The target is an NAD(P)-binding protein from leotiomyceta.

Target sequence: MGQQTRVAVVTGTNRGIGLAILRTLASGWAGPLVVYAASRSGTLPSGVSAQPHVKVLPARLSLRDPDSIEALASRVAKEQGVVDVLINNAGVYHYREGISDEERAETLETNHRGTLRMCQAFLPLMRRPGGRVVNVSSQAGRLRWFAPHLRPRFLAKDLTLDALDSLVREYDAAAARGDEVRLGWPAHAYSVSKAALNASTRILAKEHPGVLINCCCPGWVSTDLGAQAGPPPKTPEEGARIPLHLAFGDIGDVTGRYWANDSTADTGVGKVQQP

Starting binder: DAKEIMRELIEILKTGNLTKEQKKEIFKILIELIDFYENSNPKKYHELSQKVLVRLFKHVPPFFNIGK

Folding the sequences together gives this model.
């Protein structure tokens, strides 16, 4: 079998785990590969060294701008015709305990709705069979951070994307009143946005049986943001192992699942866990 | 439940190269969780778990900010 050129789209490639994913593919992928390195600036990050058979293309993308999402999908469709791998790593994270209404809206719109729009724009382009979508999530989005009465609503087998968005709007309204914790929601929108990402992953996987659609938590990873306490246990390259395994590794037919290592310090390729 | 959060906090203490201030914050959280566990008030569990979440966001942000 000759090697077919693989086509990958990776978001959030200007730093952190997204940059580590990009570098690993650029320098280490053995076969012919085209990687769209998407970021808000639309420029390639420094320090990316590509092998001759790997083509790294810059791409502009803002998850809050639906037109930029559609433009990227149209560009990739025109230039390549098909996508083998979509890695949704881009998102926002606000460090303050009390975030504003505007920051809450940005978090929900970017991490939940923007990532869903990326999936919806690219799924028609995904190779079937064999296409893969990887949504980078967080342990902050696990349902243990929700009160028990809310957990079945996120886990319902018949949950639709519309019903999921109604859950997120219910949280948003509660938080606007200051009632979110009393009503059983997490105290921070980031958790809700990542729980919604996990749920939408499961829903999309049911809707798109020719594509493997999974989410993951990379663990406790050192990034170039904030830092300066002691270093976390994992490098960005070690944090990239789970997303790369889901995108390119042998995962059989596993789809719609949340993947993590047993410990946030472990450097393995992850295994299926409860979200 | 409180046991799972305590296990994760102990794991953070064992695996992280934490500053003295980060260690102090995690120990404060552990003390609150131990006190909650010993006094068994399930109606307040969610509020306590969210204090834990917010303190982790504030004091150990890389723990949750995976890929940024």
């Amino acid at each position: 079998m000759g090697q077919q050129t693989r086509v990958a789209v990776v978001t959030g490639t200007n730093r952190g785990i997204g940059l580590a994913i990009l570098r690993t593919l650029a320098s280490g992928w053995a076969g012919p590969l085209v990687v769209y390195a998407a970021s808000r600036s639309g420029t390639l990050p420094s320090g990316v060294s590509a092998q001759p058979h790997v083509k790294v293309l810059p791409a502009r993308l803002s998850l809050r701008d639906p037109d930029s999402i559609e433009a990227l999908a149209s560009r990739v469709a025109k230039e390549q015709g098909v996508v083998d791998v979509l890695i949704n790593n881009a998102g926002v994270y606000h460090y303050r305990e009390g975030i504003s209404d505007e920051e809450r809206a940005e978090t929900l719109e970017t991490n939940h709705r923007g990532t869903l729009r990326m999936c919806q724009a690219f799924l028609p382009l995904m190779r079937r069979p064999g296409g893969r979508v990887v949504n980078v999530s967080s342990q902050a989005g696990r349902l243990r951070w929700f009160a028990p009465h809310l957990r079945p609503r996120f886990l319902a087998k018949d949950l639709t994307l519309d019903a999921l968005d109604s859950l997120v709007r219910e949280y948003d309204a509660a938080a606007a009143r200051g009632d979110e914790v009393r009503l059983g929601w997490p105290a921070h929108a980031y958790s809700v946005s990542k729980a919604a990402l996990n749920a939408s992953t499961r829903i999309l996987a049911k809707e798109h049986p020719g594509v493997l659609i999974n989410c993951c938590c990379p663990g406790w990873v050192s990034t170039d943001l904030g830092a300066q306490a002691g270093p976390p246990p994992k490098t960005p390259e070690e944090g990239a192992r789970i997303p790369l395994h889901l995108a390119f590794g042998d995962i059989g037919d596993v789809t719609g699942r949340y993947w993590a290592n047993d410990s946030t310090a472990d450097t393995g390729v992850g295994k299926v866990q409860q979200p | 439940d409180a046991k799972e959060i305590m296990r994760e906090l102990i794991e953070i203490l064992k695996t992280g190269n934490l500053t003295k201030e980060q260690k102090k914050e995690i120990f404060k959280i552990l003390i609150e969780l131990i006190d909650f566990y010993e006094n068994s008030n399930p109606k307040k569990y969610h509020e306590l778990s969210q204090k834990v979440l917010v303190r982790l966001f504030k004091h150990v942000p890389p723990f949750f900010n995976i890929g940024k």

All structures and binding changes described here are computed predictions, not laboratory measurements.

## Trial 1: helix 3 and the tail

With K58I and P62G, computed binding stays about level. Ile58 lies against the target's Glu97 as lysine did, so that contact does not appear to need a positive charge. In the binder's C-terminal tail, Gly62 trades proline's packing on target Pro232 for a backbone hydrogen bond with Val221. The starting design remains the incumbent.

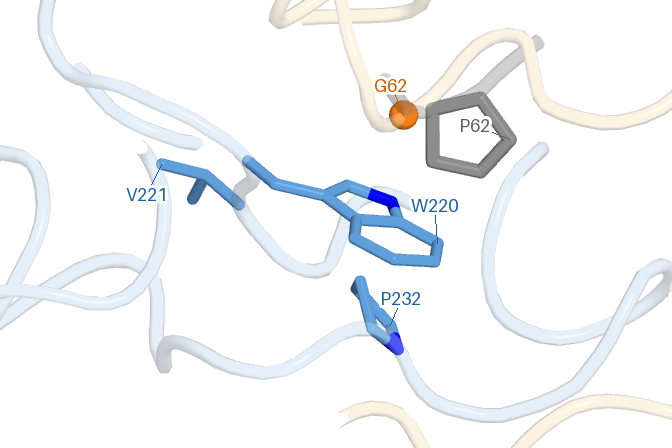
P62G near target Trp220, Val221 and Pro232, with the old side chain gray, the new one orange and target residues blue. These views use one predicted model apiece and draw its polar contacts as dashes; the description keeps to bonds found in a majority of the models.

## Trial 2: positions 8 and 58

E8Q and K58R leave predicted affinity essentially unchanged. Neither glutamate nor glutamine at position 8, in helix 1, makes steady contact here. Arg58 moves from target Glu97 to Tyr95, while the binder shifts and its Phe57 loses target Tyr93 and His188. Neither replacement is kept.

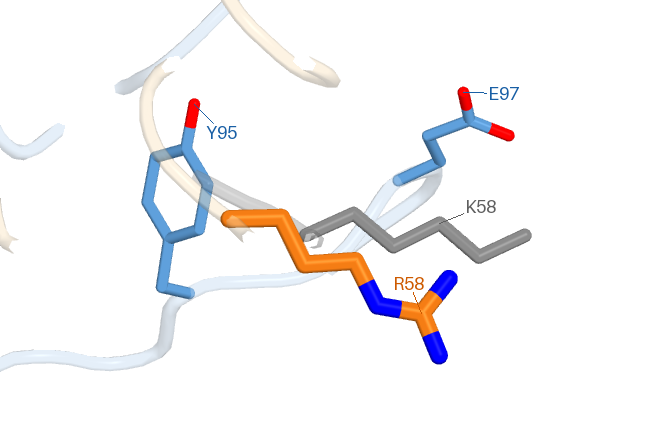
K58R with target Tyr95 and Glu97.

## Trial 3: neighbors in the tail

Computed binding goes up with F64L and N65G. Leu64 keeps phenylalanine's packing on target Ala140 and Trp145 and its backbone hydrogen bond to Ser138, and adds one to the Gln139 backbone. Gly65 grazes target Cys217 to Gly219, whereas asparagine grazed Thr223.

The binder also shifts, bringing its Ile5 and Leu56 onto target Trp145 and its Ile12 onto Ala265. A slimmer, more flexible tail may allow this seating, though the two contributions cannot be separated. This design becomes the incumbent.

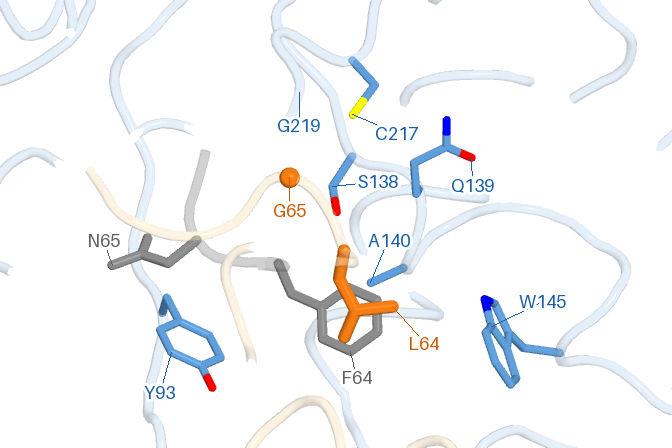
F64L and N65G with target Ser138, Gln139, Ala140, Trp145 and Gly219.

## Trial 4: two sites on helix 3

L53Q and F57D send computed binding sharply down. In the incumbent, Leu53 rests on target Trp145, and Phe57 sits among Tyr93, Ala140, His188 and Tyr190. The variant has no reliable placement, so its contacts cannot be read. Burying an amide and a carboxylate in this largely aromatic surface would probably cost too much desolvation. The incumbent stands.

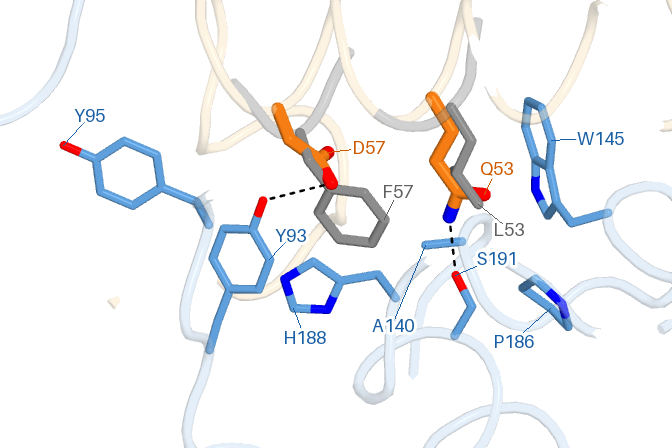
F57D and L53Q with target Tyr93, Ala140, Trp145 and His188.

## Trial 5: helices 2 and 3

Predicted affinity decreases steeply with Q22F and H46N, and both are discarded. Gln22 had leaned on target Trp220. His46 had fitted against Phe146, Ala147, Val181 and Gly184, hydrogen bonding to the backbone of Gly184 and Trp185. Asparagine may be too short to do both jobs, but with the variant's position uncertain, Phe22 could also be responsible.

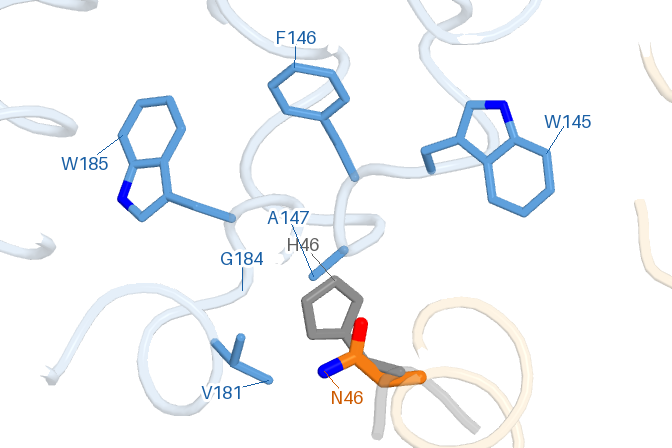
H46N with target Phe146, Ala147, Val181, Gly184 and Trp185.

## Trial 6: positions 57 and 60

For F57L with V60A, computed binding goes down. Leu57 still reaches target Tyr93 and His188 but misses Ala140 and Tyr190, and Ala60 gives up valine's contact with Trp220. The binder moves, and helix 1 loses its contacts with target Trp145, Arg144 and Ala265. The new polar contacts from binder Asp35 and Asn39 apparently do not compensate, and the incumbent stays.

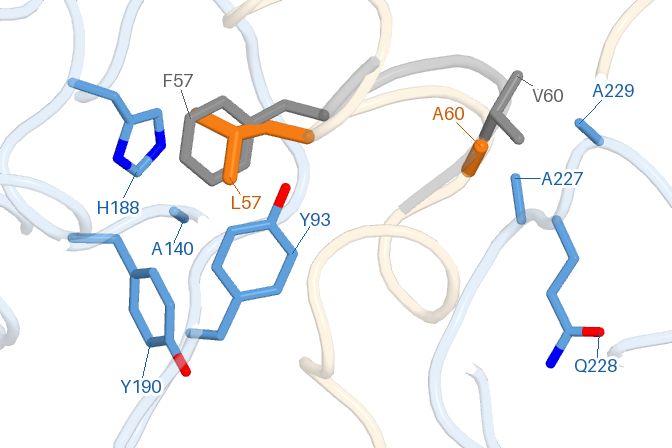
F57L and V60A with target Tyr93, His188, Tyr190 and Ala227.

## Trial 7: positions 8 and 63

E8Y and F63M bring a large decrease in predicted affinity. The incumbent's Glu8 forms a salt bridge with target Arg144, which neutral tyrosine cannot replace. Phe63 packs on target Trp220 and hydrogen bonds through its backbone to Thr264, whereas Met63, in a shifted pose, only brushes Ser138, Tyr190 and Leu225. Either loss could matter, and the pair is dropped.

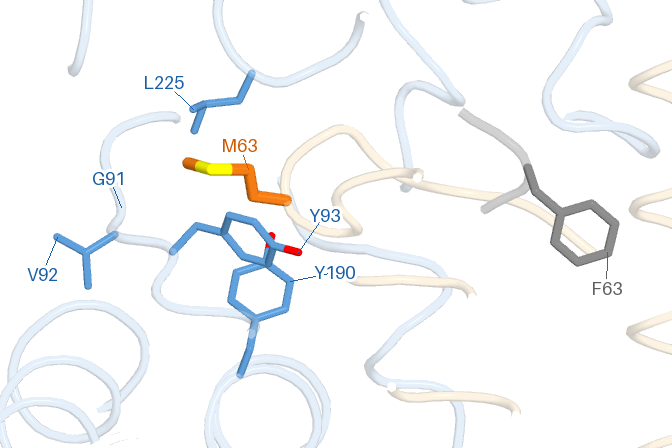
F63M, with the old binder laid onto the new pose, near target Tyr93, Tyr190 and Leu225.

## Trial 8: positions 57 and 62

When F57L is paired with P62G, computed binding holds roughly steady. Leu57 again misses target Ala140 and Tyr190, and Gly62 only skims Trp220, where proline now packs. The binder keeps its seating, and its Leu64 picks up target Gln139. Leucine can therefore serve at 57 in this combination, so Ala60 may have contributed to the decline in trial 6. The incumbent is unchanged.

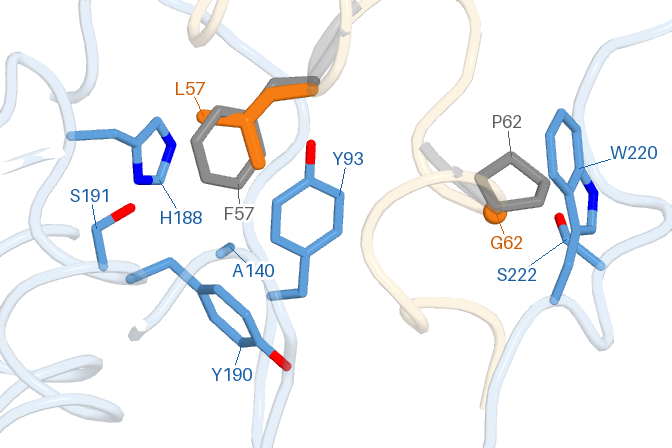
F57L and P62G with target Tyr93, His188, Tyr190 and Trp220.

## Trial 9: positions 56 and 62

Predicted affinity decreases with L56G and P62F. Gly56 has no side chain to cover target Trp145, and glycine also tends to destabilize helices. Phe62, despite its size, makes only glancing contact with target Trp220 and Val221. The binder shifts and helix 1 again loses its hold, so neither replacement carries forward.

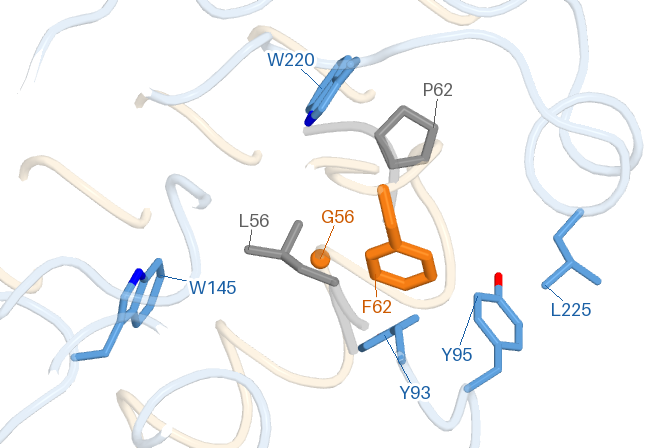
P62F and L56G with target Trp145, Trp220 and Leu225.

## Trial 10: positions 8 and 60

E8W together with V60L makes computed binding go down a long way. Trp8 exchanges the salt bridge to target Arg144 for packing on Trp145, while binder Ile5 and Leu56 lose that same ring, perhaps crowded out. Leu60 fails to keep valine's contact with target Trp220. More hydrophobic bulk does not give a better fit here, and the incumbent remains.

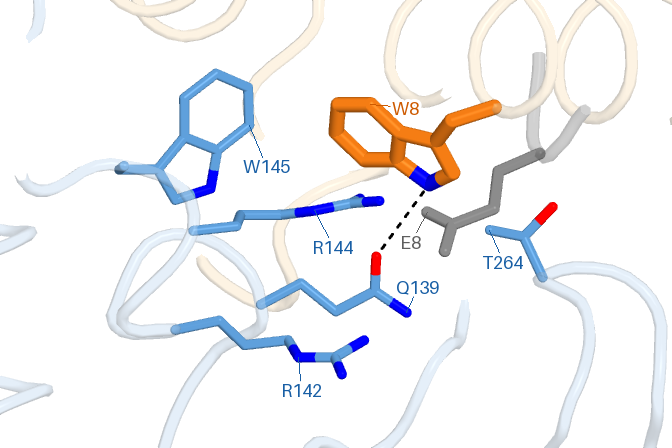
E8W with target Arg142, Arg144 and Trp145.

## Trial 11: positions 46 and 61

With H46W and P61W, predicted affinity decreases greatly. Trp46 spreads across more of the target, but replaces histidine's hydrogen bonds to the Gly184 and Trp185 backbone with one to Val181. Trp61 reaches target Ala140, where proline had no steady partner. The large rings may force the accompanying shift, which strips away the contacts of binder Ile5, Glu8 and Ile12. Both are set aside.

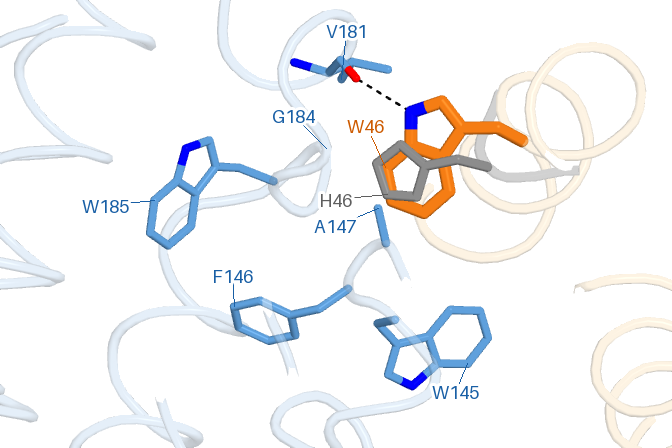
H46W with target Trp145, Val181, Gly184 and Trp185.

## Trial 12: helix 1 and the C-terminus

T15R and K68H increase predicted affinity. Binder Arg15 keeps threonine's packing on target Ala265 and is long enough to add a salt bridge with Asp266. Lys68 had been only loosely engaged, whereas His68 packs on target Gly91 and hydrogen bonds to Tyr190 and the Asn89 backbone. Either set of new polar contacts could explain the gain, and both replacements enter the incumbent.

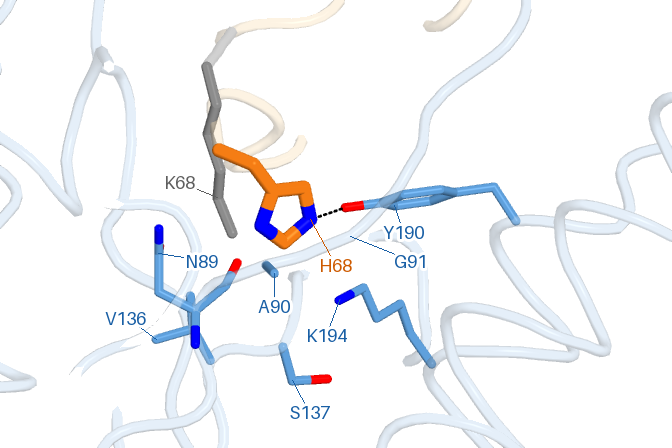
K68H with target Asn89, Gly91 and Tyr190.

## Trial 13: positions 8 and 57

Computed binding goes down for E8D with F57L. Asp8 preserves the salt bridge to target Arg144, but binder Ile12 loses Ala265, possibly because the shorter acid makes helix 1 adjust. Leu57 once more misses target Ala140 and Tyr190. Since leucine was tolerated in trial 8, it cannot simply take the blame. The incumbent is retained.

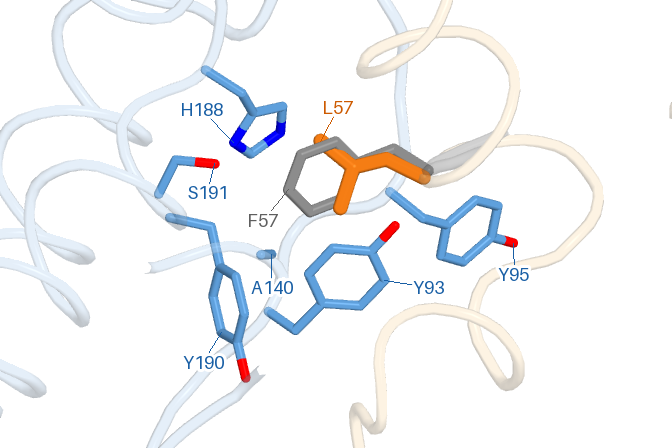
F57L with target Tyr93, Ala140, His188 and Tyr190.

## Trial 14: helix 1 and the following loop

I12R and N17T cause predicted affinity to decrease sharply. Ile12 had packed on target Trp220 and Ala265, and Asn17 had touched Pro231 and hydrogen bonded to the Pro232 backbone. Neither new residue finds a steady partner. The binder shifts, breaking its salt bridges to target Arg144 and Asp266. Arginine plausibly suits isoleucine's nonpolar site poorly, though Thr17 may share the cost. Neither is adopted.

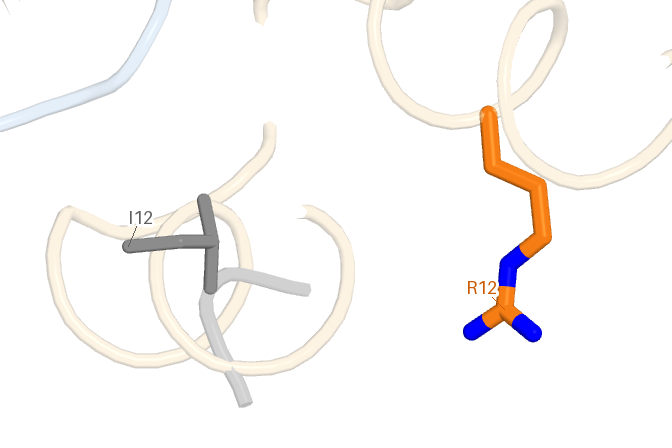
I12R, with the old binder laid onto the new pose and no target residue close enough to draw.

## Trial 15: two sites in the tail

With P62G and G67N, computed binding goes up. Asn67 packs on target Ile17, which glycine merely grazed, while Gly62 relaxes proline's contact with Trp220 to a light touch. Both earlier pairs containing P62G were neutral, which hints at a role for Asn67, but these trials do not isolate it. This becomes the incumbent.

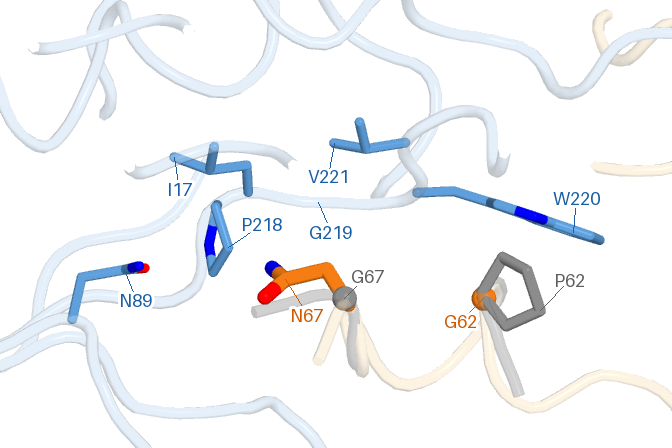
G67N and P62G with target Ile17, Gly219 and Trp220.

## Trial 16: positions 5 and 57

Predicted affinity decreases with I5D and F57L. Asp5 abandons isoleucine's packing on target Trp145 and pairs with Arg144, while binder Glu8 and Arg15 lose their salt bridges. The added acid thus seems to compete with Glu8 for its partner. Leu57 also gives up target Tyr190, and the incumbent stands.

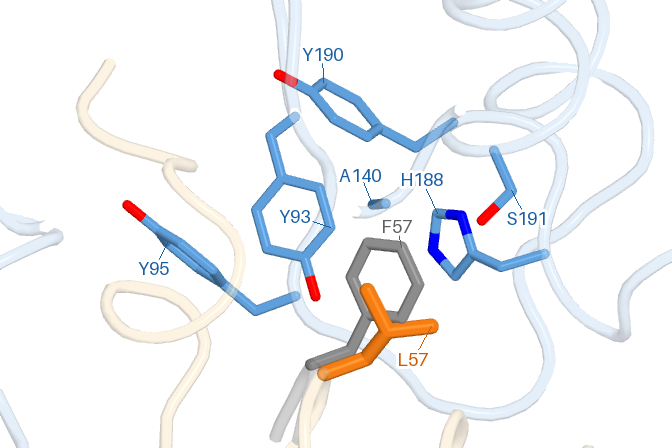
F57L with target Tyr93, His188 and Tyr190.

## What the predictions favor

The best design comes from trial 15 and carries T15R, P62G, F64L, N65G, G67N and K68H. Its modelled interface is confident, and its predicted affinity is far above that of the start.

Final binder: DAKEIMRELIEILKRGNLTKEQKKEIFKILIELIDFYENSNPKKYHELSQKVLVRLFKHVPGFLGINH

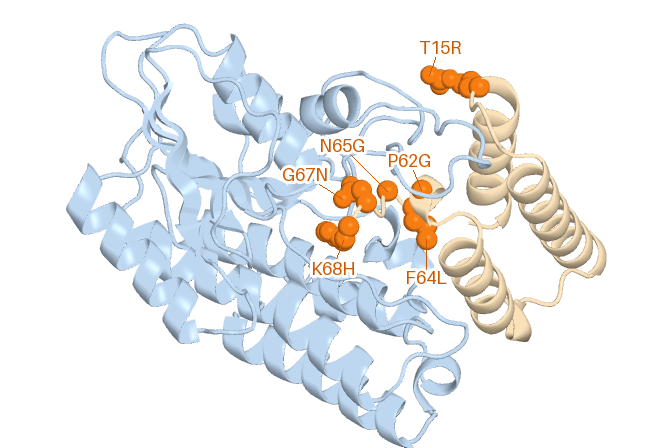
The final complex, with the target pale blue, the binder pale orange and side chains that differ from the start as orange spheres.

Because the replacements came in pairs, preferences at single positions are inferences. The predictions favor aliphatic binder residues at 5, 53, 56 and 64 around target Trp145, and Ile12, Val60 and Phe63 against target Trp220. Helix 3 is best anchored by His46 and Gln50, which combine packing with hydrogen bonds to the target's backbone. Phenylalanine is the safest choice at 57, among target Tyr93, His188 and Tyr190, with leucine tolerated in only one pairing.

On helix 1, the favored charges are glutamates at 4 and 8 facing target Arg144, and arginine at 15 facing Asp266. The tail does best with glycines at 62 and 65, Asn67 against target Ile17, and His68, which ends up against Tyr93.

The predictions argue against polar or charged residues at the nonpolar sites 5, 12, 53 and 57, against trimming 56 or 60, and against bulky rings at 8, 46 and 61. Above all, they favor keeping helix 1 seated, since new contacts elsewhere repeatedly fail to make up for losing it.